# Reading the interface of a minibinder against a histidine kinase domain

The starting design is a 65-residue minibinder that lays its first helix along a largely helical face of the target, with its second helix and the start of its third alongside. The target is a signal transduction histidine kinase dimerisation/phosphoacceptor domain-containing protein from the Terrabacteria group.

Target sequence: MGVSRSTLVHDIRNQLSAMSMLVTLLERTELPDDVSEHLSLAGTGFRSVLDEPDLATTSHHDLNSALSAFLQGLEALETEQISDELGQLCQEAVSRVPSARETWAELAH

Starting design: SKSEETIALFLIALEYLIVKFNIPDEEAKELIKQHAEHFKDNPEFLKALKEGSKEIFKTKKKLNQ

Backbone model:
């Protein structure tokens, strides 16, 4: 306890921005249709939440759905041939998803 | 800090896009502008974005020599 709402909002916005930029990067690679579809849903969801100045409760379901689509896309991408450097970025981003969910849960309550 | 690590991830992804994918400078600047808009009330992020993008474009110009 002891973490302010303002700190949590900044934290989640920073994490979503990093994930959103990674989605933008991945969308410029050649991807199977199912991977591309998952990432598109994730990116749309991330940007929708980021467009809300107060992270209103109406975006609550959208964020969790976007994080799930992000994981599904990155897990499906694991079976594709991508550069080691890009793979490292994806692994780093995946490792941050549990933290993002936890921060969002704290904001919701 | 965790915030600094997250900002670093963002800048590494941005550098990959601008340098490795060598997207047109007009596209890169538009991406930066759009993200700066999302963070106009976060001066730490804006400072990192401004400084990081300058370094990224320096790297791109060097590699294009």
């Amino acid at each position: 306890m002891g973490v302010s709402r303002s700190t949590l909002v900044h934290d989640i916005r920073n994490q979503l921005s990093a994930m959103s930029m990674l989605v933008t990067l991945l969308e410029r690679t050649e991807l199977p249709d199912d991977v591309s579809e998952h990432l598109s849903l994730a990116g749309t969801g991330f940007r929708s939440v980021l467009d809300e100045p107060d992270l209103a409760t109406t975006s609550h379901h959208d964020l969790n759905s976007a994080l799930s689509a992000f994981l599904q896309g990155l897990e499906a991408l694991e079976t594709e041939q991508i550069s080691d450097e890009l793979g490292q970025l994806c692994q780093e981003a995946v490792s941050r998803v549990p933290s993002a969910r936890e921060t969002w849960a704290e904001l919701a309550h | 800090s965790k915030s600094e690590e997250t900002i670093a991830l963002f800048l590494i992804a941005l550098e990959y896009l601008i340098v490795k994918f060598n997207i047109p400078d007009e596209e890169a600047k538009e991406l930066i502008k759009q993200h700066a808009e999302h963070f106009k009330d976060n001066p730490e992020f804006l400072k990192a974005l401004k400084e990081g993008s300058k370094e990224i474009f320096k790297t791109k110009k060097k590699l294009n020599q």

On binder helix 1, F10, A13 and L14 gather around target M21, while L9, I12 and Y16 reach the target's stretch from S83 to A93. Binder L17, F21 and I23 lie against target R28, and binder H38 and F39 sit by target R13. Salt bridges join binder E5, K20 and E27 to target R96, E85 and R28, respectively.

Every structure here, and every gain, loss or tie, is computed rather than measured. Each step makes one mutation in the best design so far, the incumbent.

## Step 1: K to Q at position 2

In silico, this mutation should leave affinity about where it is. The lysine hydrogen bonds to target S99, whereas glutamine only grazes target R96 and S99. That bond looks dispensable, perhaps because polar groups near a chain end can easily turn to water. The starting design remains the incumbent.

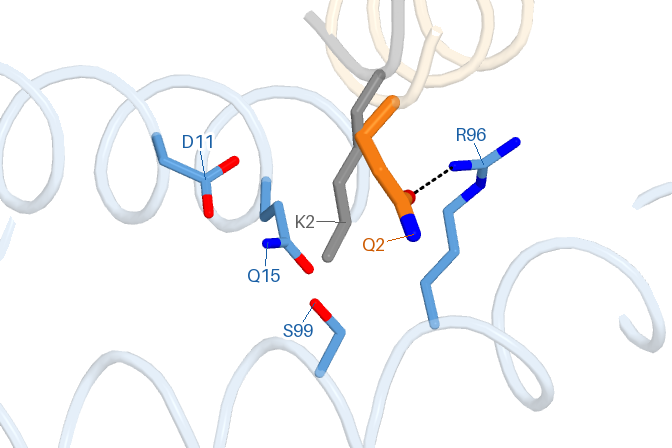
K to Q at position 2, with the old side chain gray, the new one orange, and target D11, Q15, R96 and S99 blue. Here and below, any dashes link polar atoms that lie close in one sampled model; the description keeps to bonds found in a majority of the models.

## Step 2: K to R at position 20

The arginine variant's affinity is estimated to be close to the incumbent's. The positive charge stays, but lysine's salt bridge with target E85 dwindles to a glancing contact. Keeping a charge does not guarantee keeping its geometry, though this bridge seems to contribute little. K20 stays.

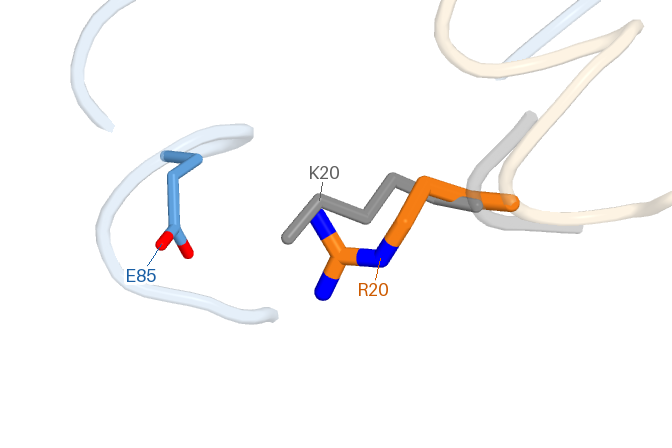
K to R at position 20, beside target E85.

## Step 3: L to E at position 14

With glutamate here, the binder's hold is predicted to loosen sharply. Leucine rests against target M21, and the variant cannot be placed reliably on the target. A likely reason is the cost of stripping water from a carboxylate to set it against a nonpolar methionine. L14 is kept.

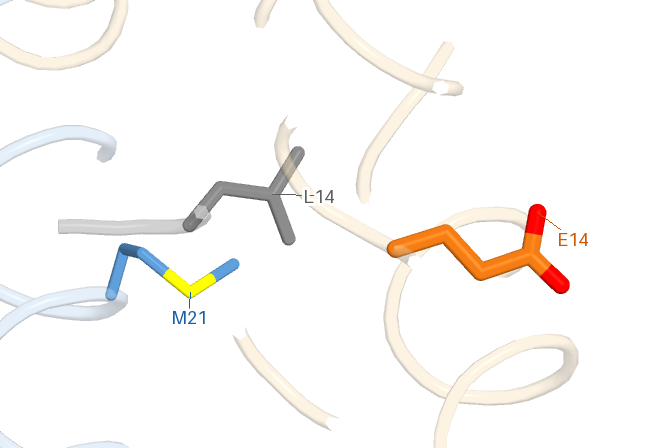
L to E at position 14, laid onto the incumbent's pose, with target M21.

## Step 4: H to W at position 38

On this prediction, tryptophan would make binding stronger. It keeps histidine's backbone hydrogen bond to target R13 and the hydrogen bond to target D51, and adds packing against target R47 and L50. The larger ring plausibly covers more surface while still offering a polar NH. Binder Y16 and F45 lose touch with target L86 and N14, respectively, but the balance favors W38, which joins the incumbent.

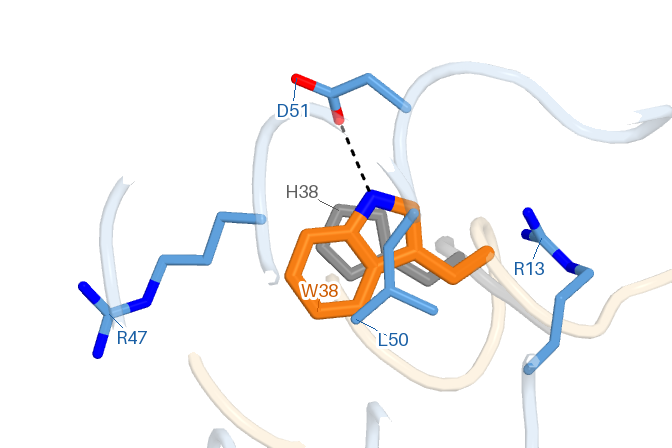
H to W at position 38, with target R13, R47, L50 and D51.

## Step 5: L to Y at position 17

The computed effect of tyrosine on binding is unfavorable. In the incumbent, leucine lies against target T24, L25 and R28. Tyrosine keeps these and reaches target M21, while binder H35 loses its contact with that methionine. Its hydroxyl or ring geometry may suit the spot poorly, but the contacts do not settle the cause. L17 stays.

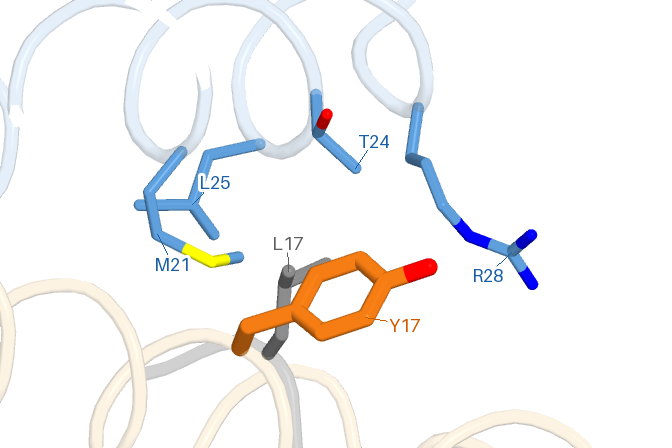
L to Y at position 17, with target M21, T24, L25 and R28.

## Step 6: F to N at position 10

In silico, asparagine here should lower affinity greatly. Phenylalanine covers target S17, A18 and M21 in the middle of the site, and without it no dependable binding arrangement emerges. A small polar amide probably cannot replace that broad nonpolar surface. The mutation is dropped.

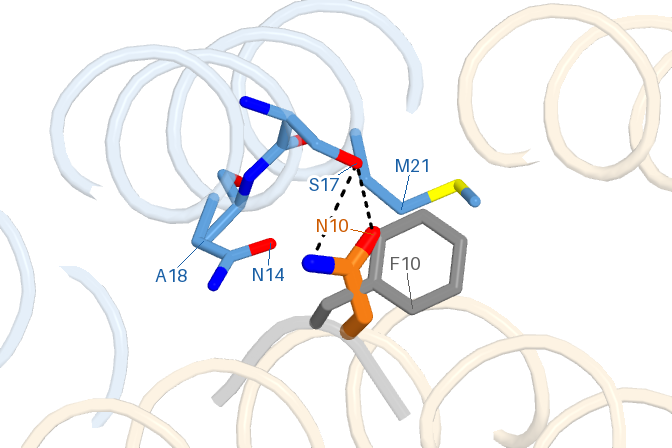
F to N at position 10, with target N14, S17, A18 and M21.

## Step 7: F to D at position 21

The aspartate variant's estimated affinity is about level with the incumbent's. Phenylalanine, at the end of helix 1, leans on target L25, R28 and T29, while aspartate forms a salt bridge with that arginine. The charge pair may roughly repay the lost packing. F21 is retained.

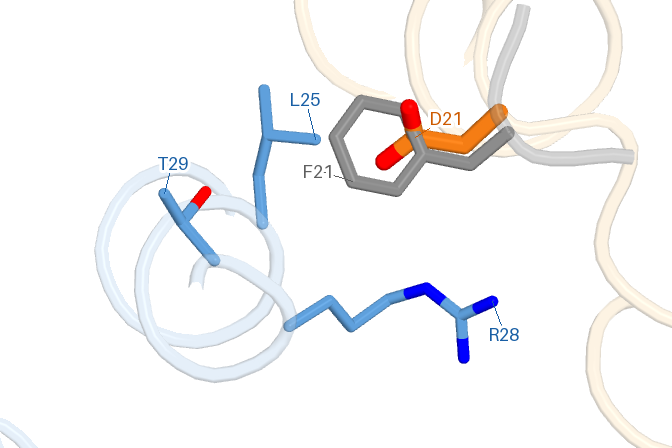
F to D at position 21, with target L25, R28 and T29.

## Step 8: I to L at position 7

With leucine in place, the binder's grip is expected to hold steady. Isoleucine only brushes target N14, and leucine has no lasting contact with the target. A tie makes sense for a conservative swap at the fringe of the interface. The incumbent stands.

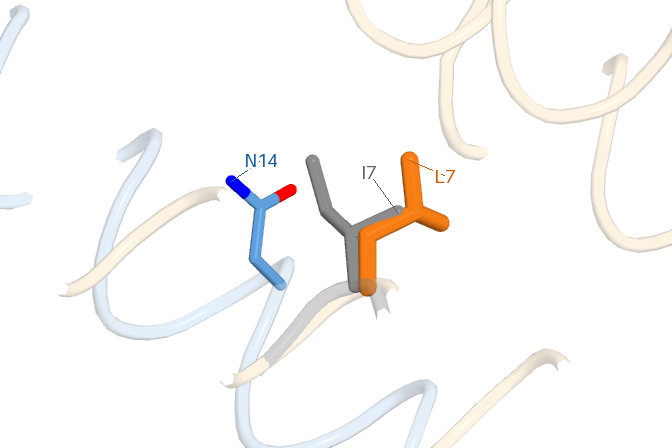
I to L at position 7, with target N14.

## Step 9: T to I at position 6

On this prediction, isoleucine would make little difference to binding. Both branched side chains fit against target N14 and Q15, but threonine also hydrogen bonds to target R96. That bond may be worth little, or the added nonpolar bulk may offset its loss. T6 stays.

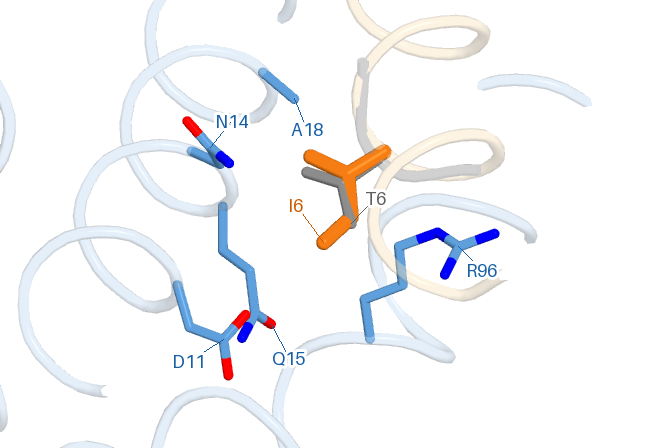
T to I at position 6, with target D11, N14, Q15, A18 and R96.

## Step 10: F to E at position 10

The modelled effect of glutamate is strongly unfavorable. The ring that covers target S17, A18 and M21 is gone, and the binder's placement becomes uncertain. Since neutral asparagine also fares badly, loss of the hydrophobic ring is a likelier shared cause than charge alone. F10 is kept.

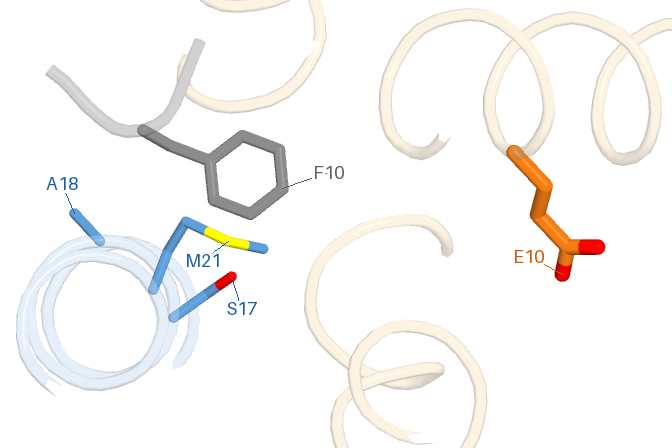
F to E at position 10, laid onto the incumbent's pose, with target S17, A18 and M21.

## Step 11: I to M at position 23

In silico, methionine should cut affinity severely. Isoleucine sits in the loop between helices 1 and 2, against target R28, and the variant yields no trustworthy bound model. That contact does not explain so large a drop between two nonpolar residues. Possibly the branched side chain helps shape the turn. I23 remains.

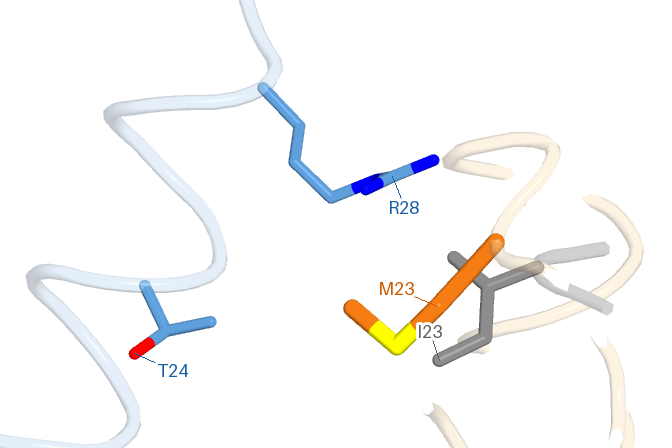
I to M at position 23, with target T24 and R28.

## Step 12: I to R at position 12

The arginine variant's affinity is estimated to be higher than the incumbent's. It preserves isoleucine's packing against target L89 and adds a salt bridge with target E92, while binder Y16 regains target L86. Arginine seems suited to this mixed patch, offering a hydrocarbon stem to the leucine and a charged tip to the glutamate. R12 is carried forward with W38.

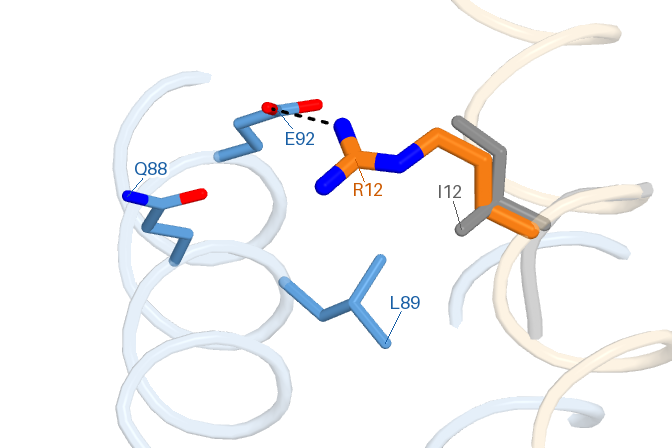
I to R at position 12, with target Q88, L89 and E92.

## Step 13: L to H at position 31

With histidine present, the binder's hold is predicted to stay much the same. Leucine on helix 2 rests against target T24, which histidine hardly reaches. This suggests that the contact is a minor one. L31 stays.

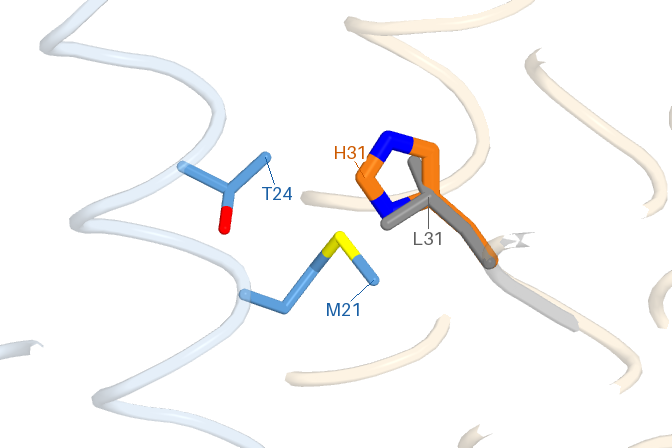
L to H at position 31, with target M21 and T24.

## Step 14: I to R at position 23

On this prediction, arginine would make binding weaker. Like isoleucine, it lies against target R28, but it brings positive charges close together. Repulsion may contribute, yet uncharged methionine does worse still, so losing isoleucine's shape could matter in both cases. The mutation is not kept.

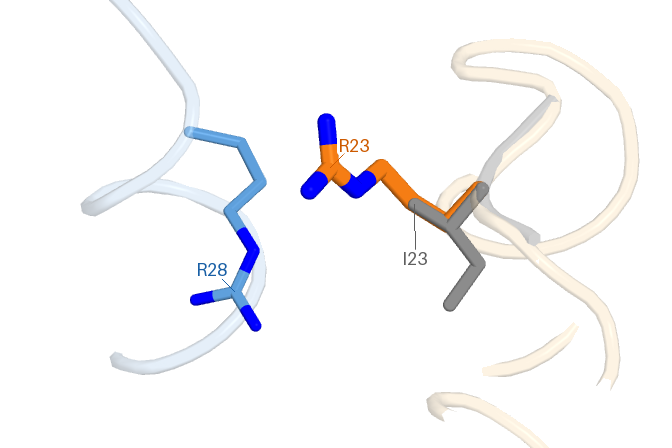
I to R at position 23, beside target R28.

## Step 15: F to N at position 39

The computed effect of asparagine is strongly favorable. Phenylalanine's packing against target R13, N14 and S17 gives way to a hydrogen bond with that serine. Binder H35 now also touches and hydrogen bonds to target S17, and binder D41 gains a backbone hydrogen bond to target H10. A smaller, polar residue may let this part of the binder settle against a polar patch. N39 joins R12 and W38 in the incumbent.

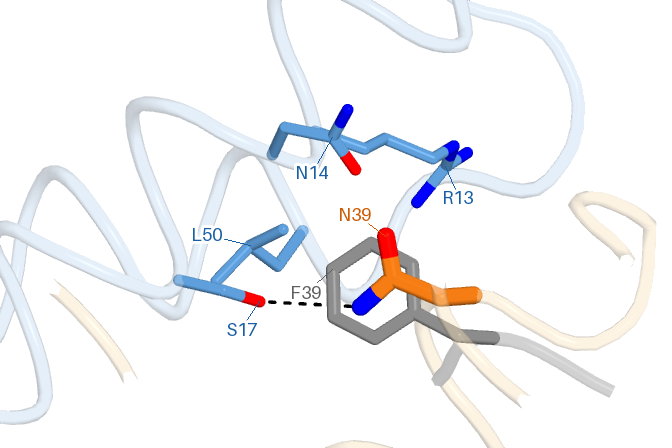
F to N at position 39, with target R13, N14, S17 and L50.

## Step 16: Y to N at position 16

In silico, this mutation should not appreciably alter affinity. Tyrosine spreads over target L25, E85, L86 and L89 and hydrogen bonds to target S83. Asparagine keeps target L25 and hydrogen bonds to target E85. New packing by binder L17 and L31 against target M21 may help compensate for the smaller footprint. Y16 is retained.

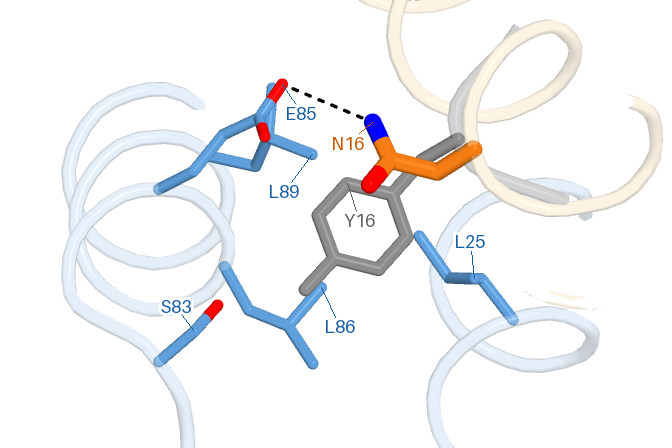
Y to N at position 16, with target L25, S83, E85, L86 and L89.

## Step 17: H to L at position 35

The leucine variant's affinity is estimated to fall below the incumbent's. Histidine touches target S17 and M21 and hydrogen bonds to the serine, whereas leucine keeps only the methionine. Binder F10 also loses contact with target S17. The polar network around that serine appears to matter, and a leucine side chain cannot join it. H35 stays.

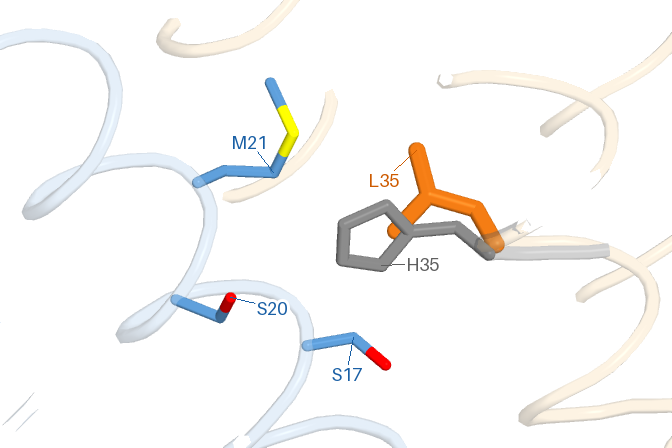
H to L at position 35, with target S17, S20 and M21.

## Step 18: L to W at position 17

With tryptophan here, the binder's hold is expected to be about unchanged. Leucine now contacts target L25 and R28, while tryptophan covers target M21, T24 and L25. Losses elsewhere, including binder E27's salt bridge with target R28, may cancel the added packing. Binder H35 also loses target M21, as it does with tyrosine, so neither that loss nor bulk alone explains step 5. L17 is kept.

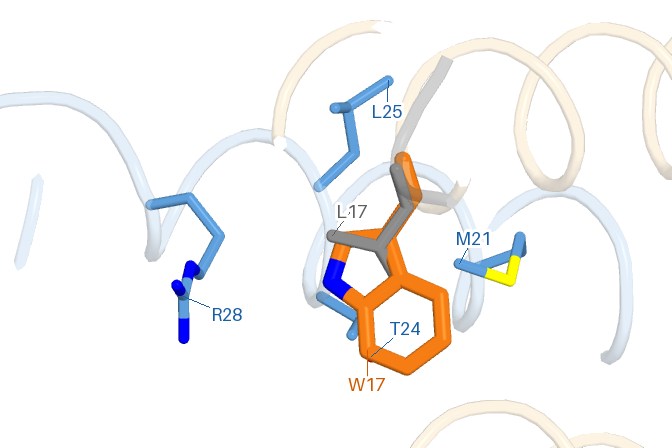
L to W at position 17, with target M21, T24, L25 and R28.

## The final design and what this target wants

The best design in the series combines I to R at position 12, H to W at position 38 and F to N at position 39. It is predicted to bind far better than the start, with a confidently modelled interface.

Final sequence: SKSEETIALFLRALEYLIVKFNIPDEEAKELIKQHAEWNKDNPEFLKALKEGSKEIFKTKKKLNQ

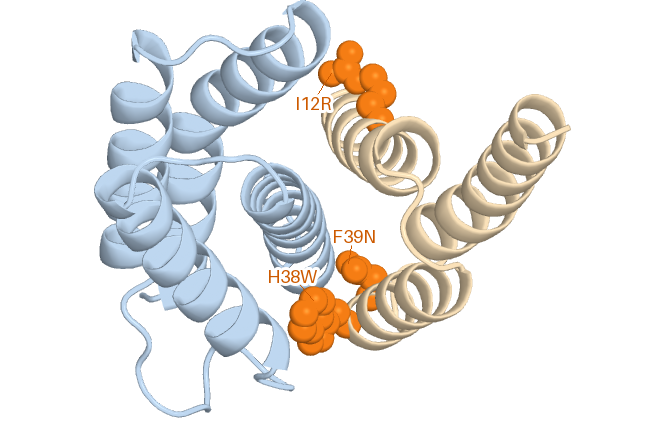
The whole final complex, with the target pale blue, the binder pale orange and side chains that differ from the start as orange spheres.

The predictions favor a nonpolar center on binder helix 1, with F10 and L14 against target M21. Around it, they favor side chains matched to the target's polar groups: arginine at 12 to span target L89 and E92, tryptophan at 38 to cover target R47 and L50 while bonding to target D51, and histidine at 35 with a small amide at 39 to hydrogen bond to target S17. Location decides what a swap is worth, since F to N is a large predicted loss at position 10 and a large predicted gain at 39.

Binder positions 2, 6, 7, 16, 20, 21 and 31 each tolerate the one alternative tried, and position 17 does about equally well with leucine or tryptophan. The predictions argue against polar or acidic replacements at 10, an acid at 14, tyrosine at 17, leucine at 35 and the bulky phenylalanine at 39. In the loop beside target R28, they favor keeping isoleucine at 23 over either methionine or arginine.